# Designing a minibinder against a helical surface of MobC

The target is the plasmid mobilization relaxosome protein MobC from Muribaculaceae, and its site mixes two kinds of chemistry. Aromatic and aliphatic side chains lie beside a cluster of acidic groups, with an arginine on another edge. A binder has to cover the nonpolar surface while accommodating charges that are costly to remove from water.

Target sequence: MKVCTAEKFDLLTKAGQAGLTPTEYIRQSVAHSVVKERMTPELAEFRRDVCGMKNNLNQTAHVANRDGYAFAAQMNRELCARLDNALKHFGL

Starting binder, 89 residues: MTPEEYKAKLREEYGVNVTVKKEGKKLTITIEMPKPGEKQERKMKKVIKEIAEERGLEAEVEIVPEGPPVSKQSFLLILLDILMLVHAV

Predicted structure:
Amino acid sequence: MKVCTAEKFDLLTKAGQAGLTPTEYIRQSVAHSVVKERMTPELAEFRRDVCGMKNNLNQTAHVANRDGYAFAAQMNRELCARLDNALKHFGL
Amino acid sequence: MTPEEYKAKLREEYGVNVTVKKEGKKLTITIEMPKPGEKQERKMKKVIKEIAEERGLEAEVEIVPEGPPVSKQSFLLILLDILMLVHAV
């Protein structure tokens, strides 16, 4: 298996941070990895759409807070938190 | 939040009625909601089935379109709450 230079550097960095050799890091990652099953296109699109809505609401909350519309800003932040919580709940 | 609380939220917040029947591992879900597009309907069914499958359940999803076309934001919020409902069953 060939890995590109950027992937090799990232592997060496992560293994070093964990105090492991690259081989040990790979073995631990495989052994403890929940196999990251490929998302279906529909679930991946759903995740992207939710993330996009979250970003738009966060930007709107920032502008509203800056301009003194505290209630609107809080409502948008609460909805963003709801979206974040839901994504975390489903492991997305 | 319980499945019944999610059903109430969907009804009150979005005018969406969800019926869920669980028979062993089989989950029959009927969703009365504003009209989704063809791609939205396929996505909703597939995502719901996939989330149910993670709990070892087989979901059969029927969507009963009612009223005006659903907005993109409403569609996402409705689907999210349905997924939370399915996960709580």

All structures and binding effects described here are computational estimates that experiments would have to confirm.

In the starting design, binder helix 2 runs past target Thr40, Glu42, Leu43, Glu45, Phe46 and Asp49. Helix 3 shares target Phe46 and extends over Met53, Ala86, His89 and Phe90, while helix 1 approaches target Arg82. Each candidate makes one or two replacements in the binder and is compared with the best design so far, from which it is built.

## Helices 2 and 3 around the target's phenylalanines

The first candidate combines Lys43→His in helix 2 with Leu80→Met in helix 3, and the calculation is indifferent to the pair. Lys43 forms salt bridges with target Glu45 and Asp49, whereas the histidine hydrogen-bonds to target Glu42 and lies against Glu42, Glu45 and Phe46. Met80 keeps the leucine's contact with target Ala86 but exchanges target Phe46 for target Leu83. Gains and losses may offset one another, and neither replacement is kept.

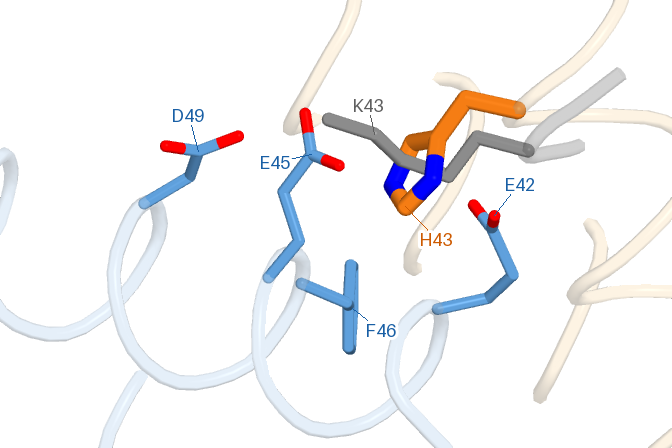
Lys43→His, with the old side chain in gray, the new one in orange, and target Glu42, Glu45, Phe46 and Asp49 in blue. Here and below, any dashes link polar atoms that lie close in one sampled model; a bond that most other predictions lack is treated as absent in the text.

Ile82→Val, in helix 3, is neither favored nor disfavored. Neither side chain makes a lasting contact with MobC, which probably explains why removing a methyl group matters so little. The starting design stays in place.

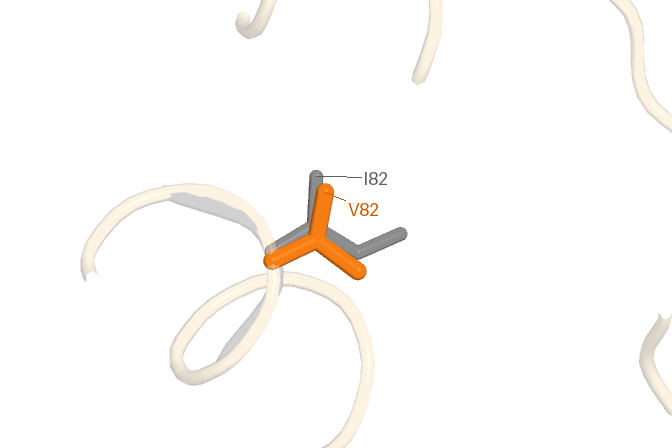
Ile82→Val, with no target residue near enough to be drawn.

Glu54→Arg, in helix 2, is favored by the calculation. The glutamate has no stable partner on the target, but the arginine hydrogen-bonds to the backbone of target Phe90. Arginine is longer and can donate a hydrogen bond to a carbonyl oxygen, which a carboxylate cannot, and this plausibly accounts for the gain. The candidate becomes the best design so far.

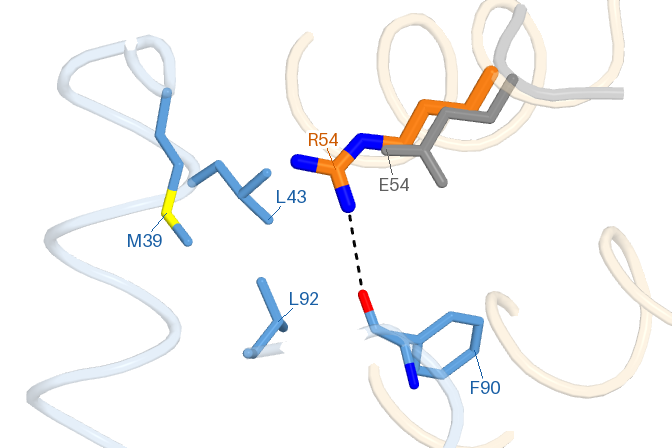
Glu54→Arg with target Met39, Leu43, Phe90 and Leu92.

The calculation strongly disfavors Leu80→Phe. The leucine sits against target Phe46 and Ala86, in the middle of the nonpolar surface. With phenylalanine the complex cannot be modelled reliably, so there are no new contacts to examine. Since flexible methionine is tolerated here in the first candidate, a rigid ring may simply not fit. Leu80 stays.

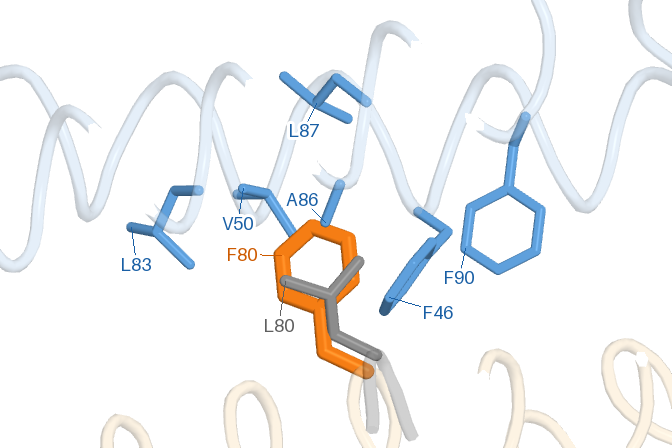
Leu80→Phe among target Phe46, Val50, Leu83, Ala86, Leu87 and Phe90.

At the neighboring binder position, Leu79→Phe is disfavored. Both side chains rest on target Phe46, but binder Val47 loses its own contact with that ring. The larger residue finds no new partner and may disturb how the helices share this one, so the leucine is retained.

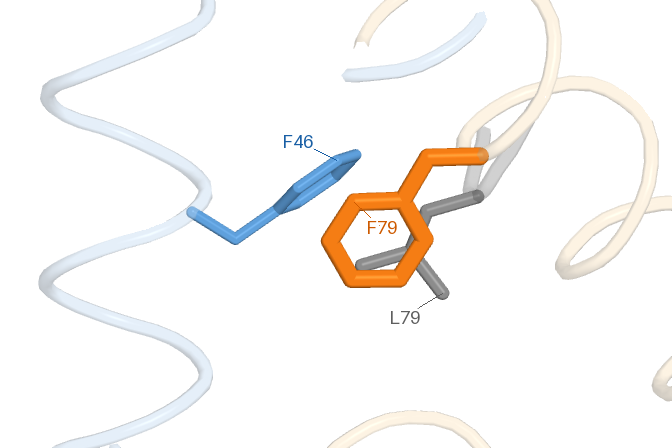
Leu79→Phe beside target Phe46.

## Helix 2 along the acidic edge

Lys43→Ile and Ala52→Ser, both in helix 2, are favored together. Ile43 gives up the lysine's salt bridges to target Glu45 and Asp49 and lies against target Glu42 and Glu45. Position 52 has no persistent target contact in either form. Elsewhere, binder Arg42 gains a salt bridge to target Glu42, and binder Lys39 and Lys72 meet target Glu45 and Asp49, respectively. Packing is lost between binder Val47 and target Glu42, and between binder Glu50 and target Thr40.

Isoleucine may cover the glutamates' carbon stems while its neighbors pair with the charges, although the two replacements are not tested separately. Both are carried forward.

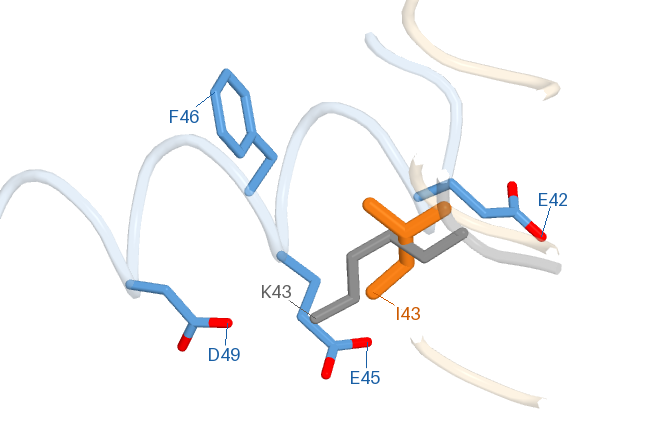
Lys43→Ile with target Glu42, Glu45, Phe46 and Asp49.

Glu50→Leu, further along helix 2, is disfavored by the calculation. The glutamate hydrogen-bonds to target Thr40 and touches target Leu43, while the leucine only leans on Thr40. Losing a polar partner for the threonine is the likely cost, and Glu50 remains.

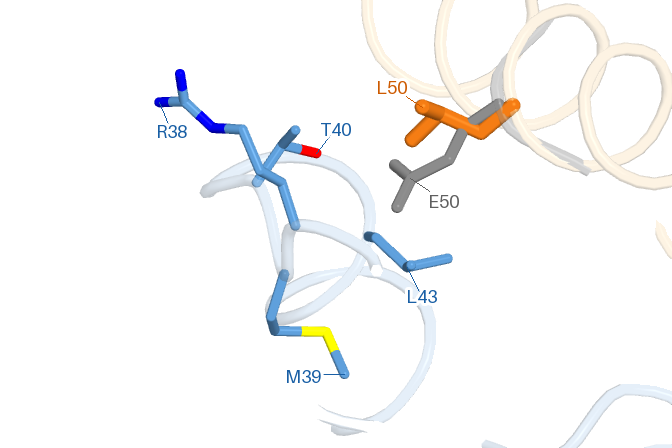
Glu50→Leu near target Arg38, Met39, Thr40 and Leu43.

Pairing Lys46→Asp with Val47→Met gives a strongly disfavored candidate. In the best design so far, Lys46 lies against target Glu42, and Val47 against target Leu43 and Phe46. The altered binder has no dependable placement on MobC. Aspartate could be repelled by the acidic edge, or methionine could crowd the valine's space, but the pair cannot distinguish these causes. Both are discarded.

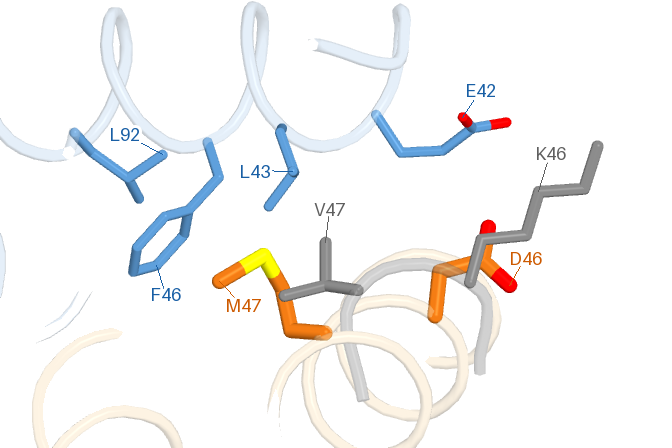
Lys46→Asp and Val47→Met with target Glu42, Leu43, Phe46 and Leu92.

Ile43→His together with Arg54→Leu is also strongly disfavored. His43 keeps the isoleucine's partners, adding a hydrogen bond to target Glu42 and contact with target Phe46. Leu54 loses the bond to the backbone of target Phe90 and finds no substitute. Binder Lys39 and Arg42 lose their salt bridges to target Glu45 and Glu42, although binder Glu50 and Ile51 gain packing on target Thr40 and Leu43. The lost polar links probably outweigh the additions, with each replacement's share unknown. Neither is adopted.

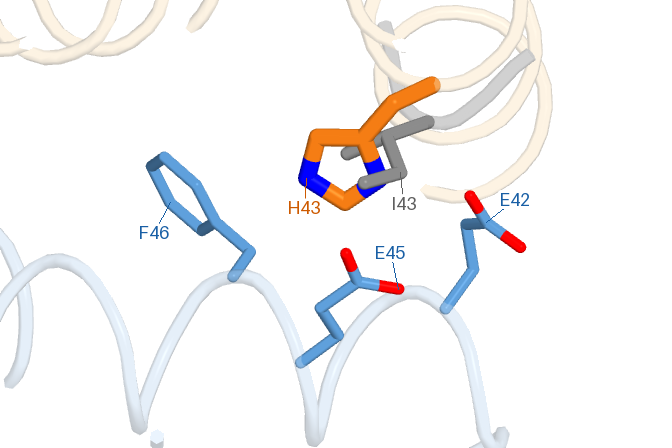
Ile43→His beside target Glu42, Glu45 and Phe46.

## The target helix from Arg82 to Phe90

Met84→Val, in helix 3, comes out disfavored. Methionine spans target Ala86, His89 and Phe90, whereas valine reaches only Phe90. The short, branched side chain seems too small for this patch, and it is also a poorer helix former. The replacement is dropped.

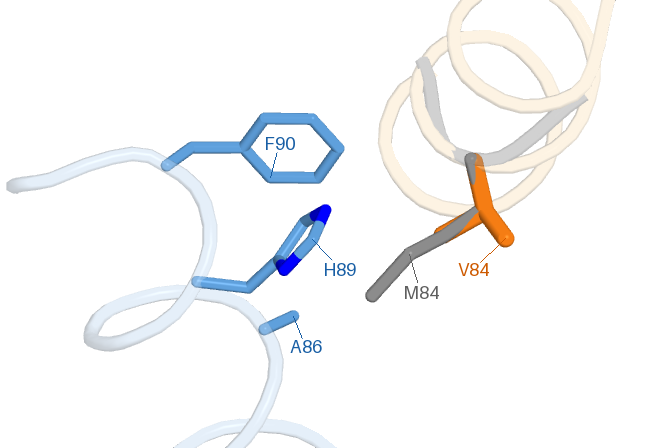
Met84→Val facing target Ala86, His89 and Phe90.

Lys9→Glu, in helix 1, leaves the calculation essentially unchanged. The lysine places a positive charge near target Arg82, and the glutamate turns that encounter into a salt bridge. Binder Glu50 also regains packing on target Thr40. These contacts do not explain the lack of benefit, though water may screen charges at this edge. Lys9 is kept.

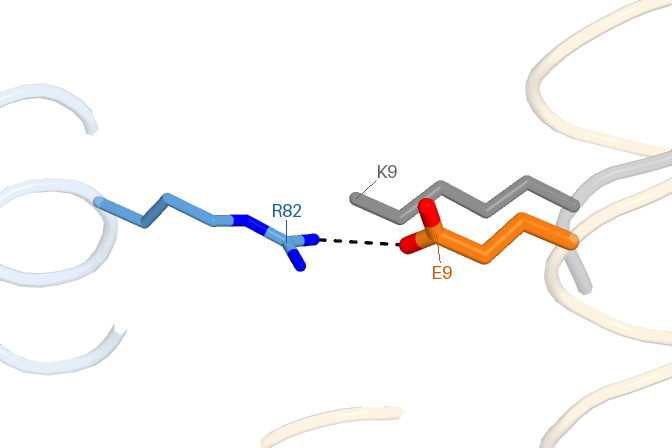
Lys9→Glu next to target Arg82.

The calculation favors Met84→Tyr. Tyrosine meets the same target residues as methionine, Ala86, His89 and Phe90, while binder Leu80 loses a contact with target Val50. The partners alone therefore do not explain the gain. A broad aromatic ring may cover the histidine and phenylalanine more fully, which would also fit the result with valine. Tyr84 joins the best design so far.

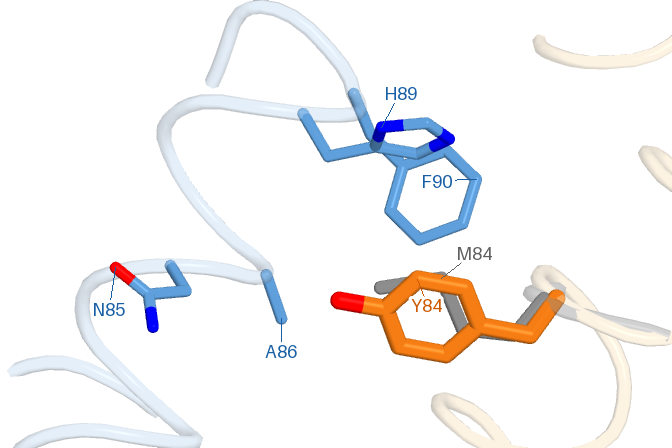
Met84→Tyr with target Asn85, Ala86, His89 and Phe90.

## The charged rim and the nonpolar center

Lys39→Arg in helix 2 and Asp81→Glu in helix 3 are favored as a pair. Lys39 forms a salt bridge with target Glu45, and Arg39 extends this to target Asp49. Asp81 no longer holds the salt bridge to target Arg82 seen in the starting design, but Glu81 makes it. Binder Arg42 adds a bridge to target Glu45, and binder Ile43 shifts from target Glu42 to Phe46. Each replacement preserves charge while adding reach, a plausible benefit that cannot be assigned to either alone. Both are carried forward.

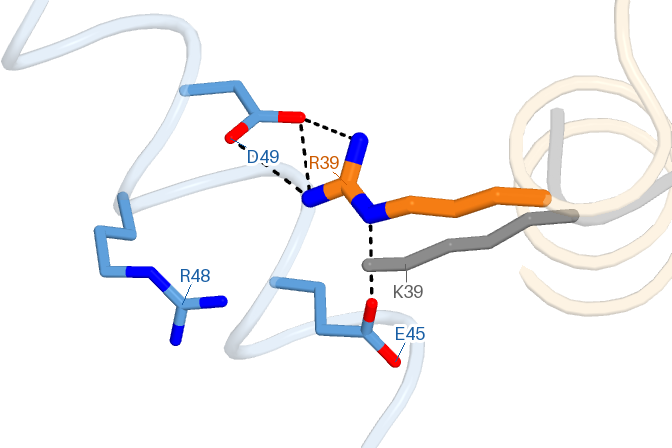
Lys39→Arg near target Glu45, Arg48 and Asp49.

Val47→Pro, within helix 2, is heavily disfavored. Proline keeps the valine's contact with target Leu43 but loses target Phe46. The salt bridge from binder Arg42 to target Glu42 also disappears, as does the hydrogen bond from binder His87 to target His89. Proline lacks the backbone NH that a helix relies on, so distortion may explain these scattered losses. Val47 stays.

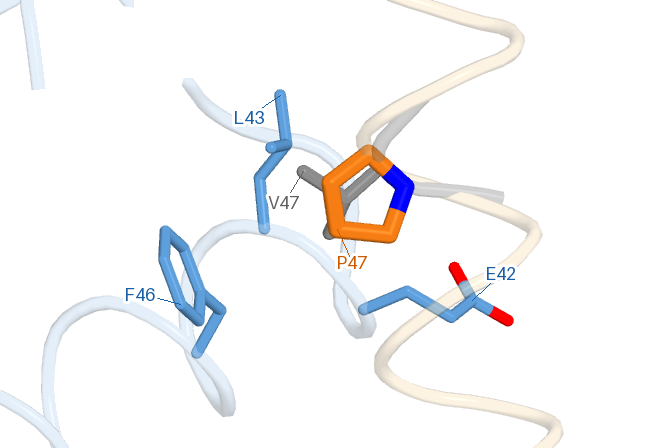
Val47→Pro with target Glu42, Leu43 and Phe46.

A candidate carrying Leu77→Asn and Tyr84→Leu, both in helix 3, is strongly disfavored by the calculation. Leu77 rests on target Met53, whereas asparagine only grazes target Met53 and Leu83. Leu84 retains target Phe90 but gives up Ala86 and His89. Binder His87 gains packing on target His89, yet binder Ile43, Leu80 and Glu81 lose their links to target Phe46, Ala86 and Arg82, respectively. Thinner nonpolar coverage at either replaced position could be responsible, and neither change is kept.

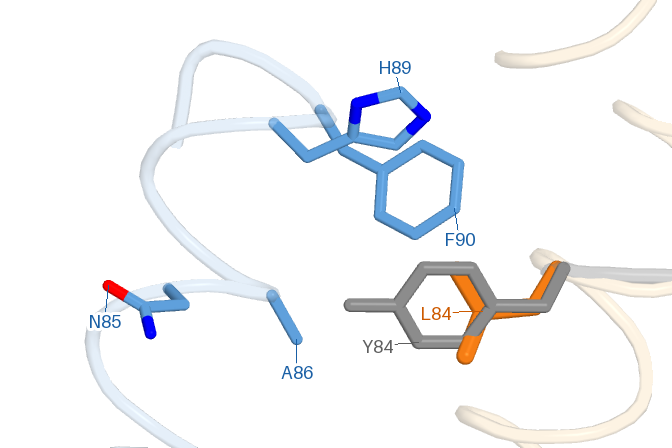
Tyr84→Leu facing target Asn85, Ala86, His89 and Phe90.

Leu79→Phe, now tried on the updated binder, is again disfavored. Target Phe46 remains the partner of both side chains, and this time binder Leu76 loses contact with target Val50. In both backgrounds the ring costs another residue a contact, suggesting that there is little spare room. The leucine stays.

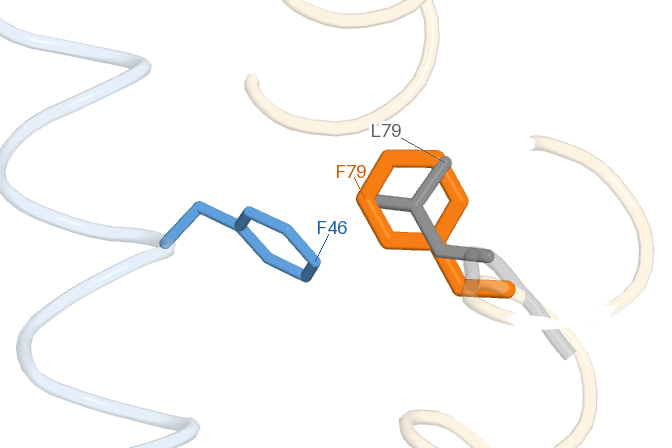
Leu79→Phe shown with target Phe46.

Ile43→Leu combined with Tyr84→Met is disfavored. Leu43 adds target Glu42 to the isoleucine's partners, Glu45 and Phe46, and Met84 touches the same residues as tyrosine. Binder Arg39, Ile51 and His87 gain packing on target Glu45, Leu43 and His89, respectively, but His87 leaves target Phe90 and binder Arg42 loses its bridge to target Glu42. The earlier single replacement at position 84 suggests that removing tyrosine contributes, while the effect of Leu43 is unresolved. The candidate is set aside.

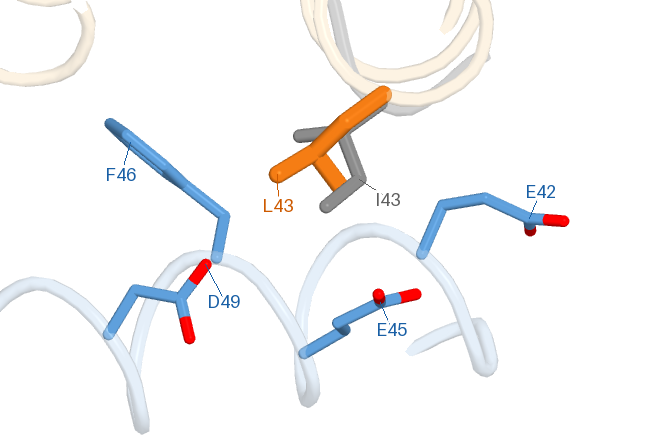
Ile43→Leu with target Glu42, Glu45, Phe46 and Asp49.

## The interface as a whole

The best design overall carries Lys39→Arg, Lys43→Ile, Ala52→Ser, Glu54→Arg, Asp81→Glu and Met84→Tyr. The calculation strongly favors it over the starting design and predicts its interface with confidence.

Final sequence: MTPEEYKAKLREEYGVNVTVKKEGKKLTITIEMPKPGERQERIMKKVIKEISERRGLEAEVEIVPEGPPVSKQSFLLILLEILYLVHAV

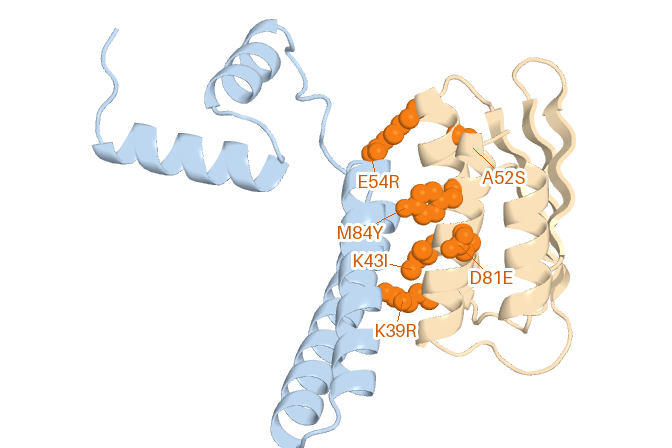
The final complex, with the target in pale blue, the binder in pale orange, and side chains that differ from the start as orange spheres.

The predictions favor an aliphatic center, with binder Val47, Ile51, Leu76, Leu77, Leu79, Leu80 and Leu83 covering the surface around target Phe46, Met53 and Phe90. Beside it, the best-supported choices are tyrosine at binder position 84, arginine at 54 for the backbone of target Phe90, and glutamate at 50 for target Thr40.

At the rim, the favored design sets binder Arg39 and Arg42 against the target's acidic cluster, with nonpolar Ile43 alongside and Glu81 opposite target Arg82. The preferences at binder positions 39, 43 and 81 rest on paired replacements, and position 9 shows that an added salt bridge need not improve predicted binding.

The predictions argue against phenylalanine at binder position 79 or 80, proline at 47, leucine at 50 and a small side chain at 84. Paired replacements also advise caution with aspartate at 46, methionine at 47, leucine at 54 or 84, and asparagine at 77.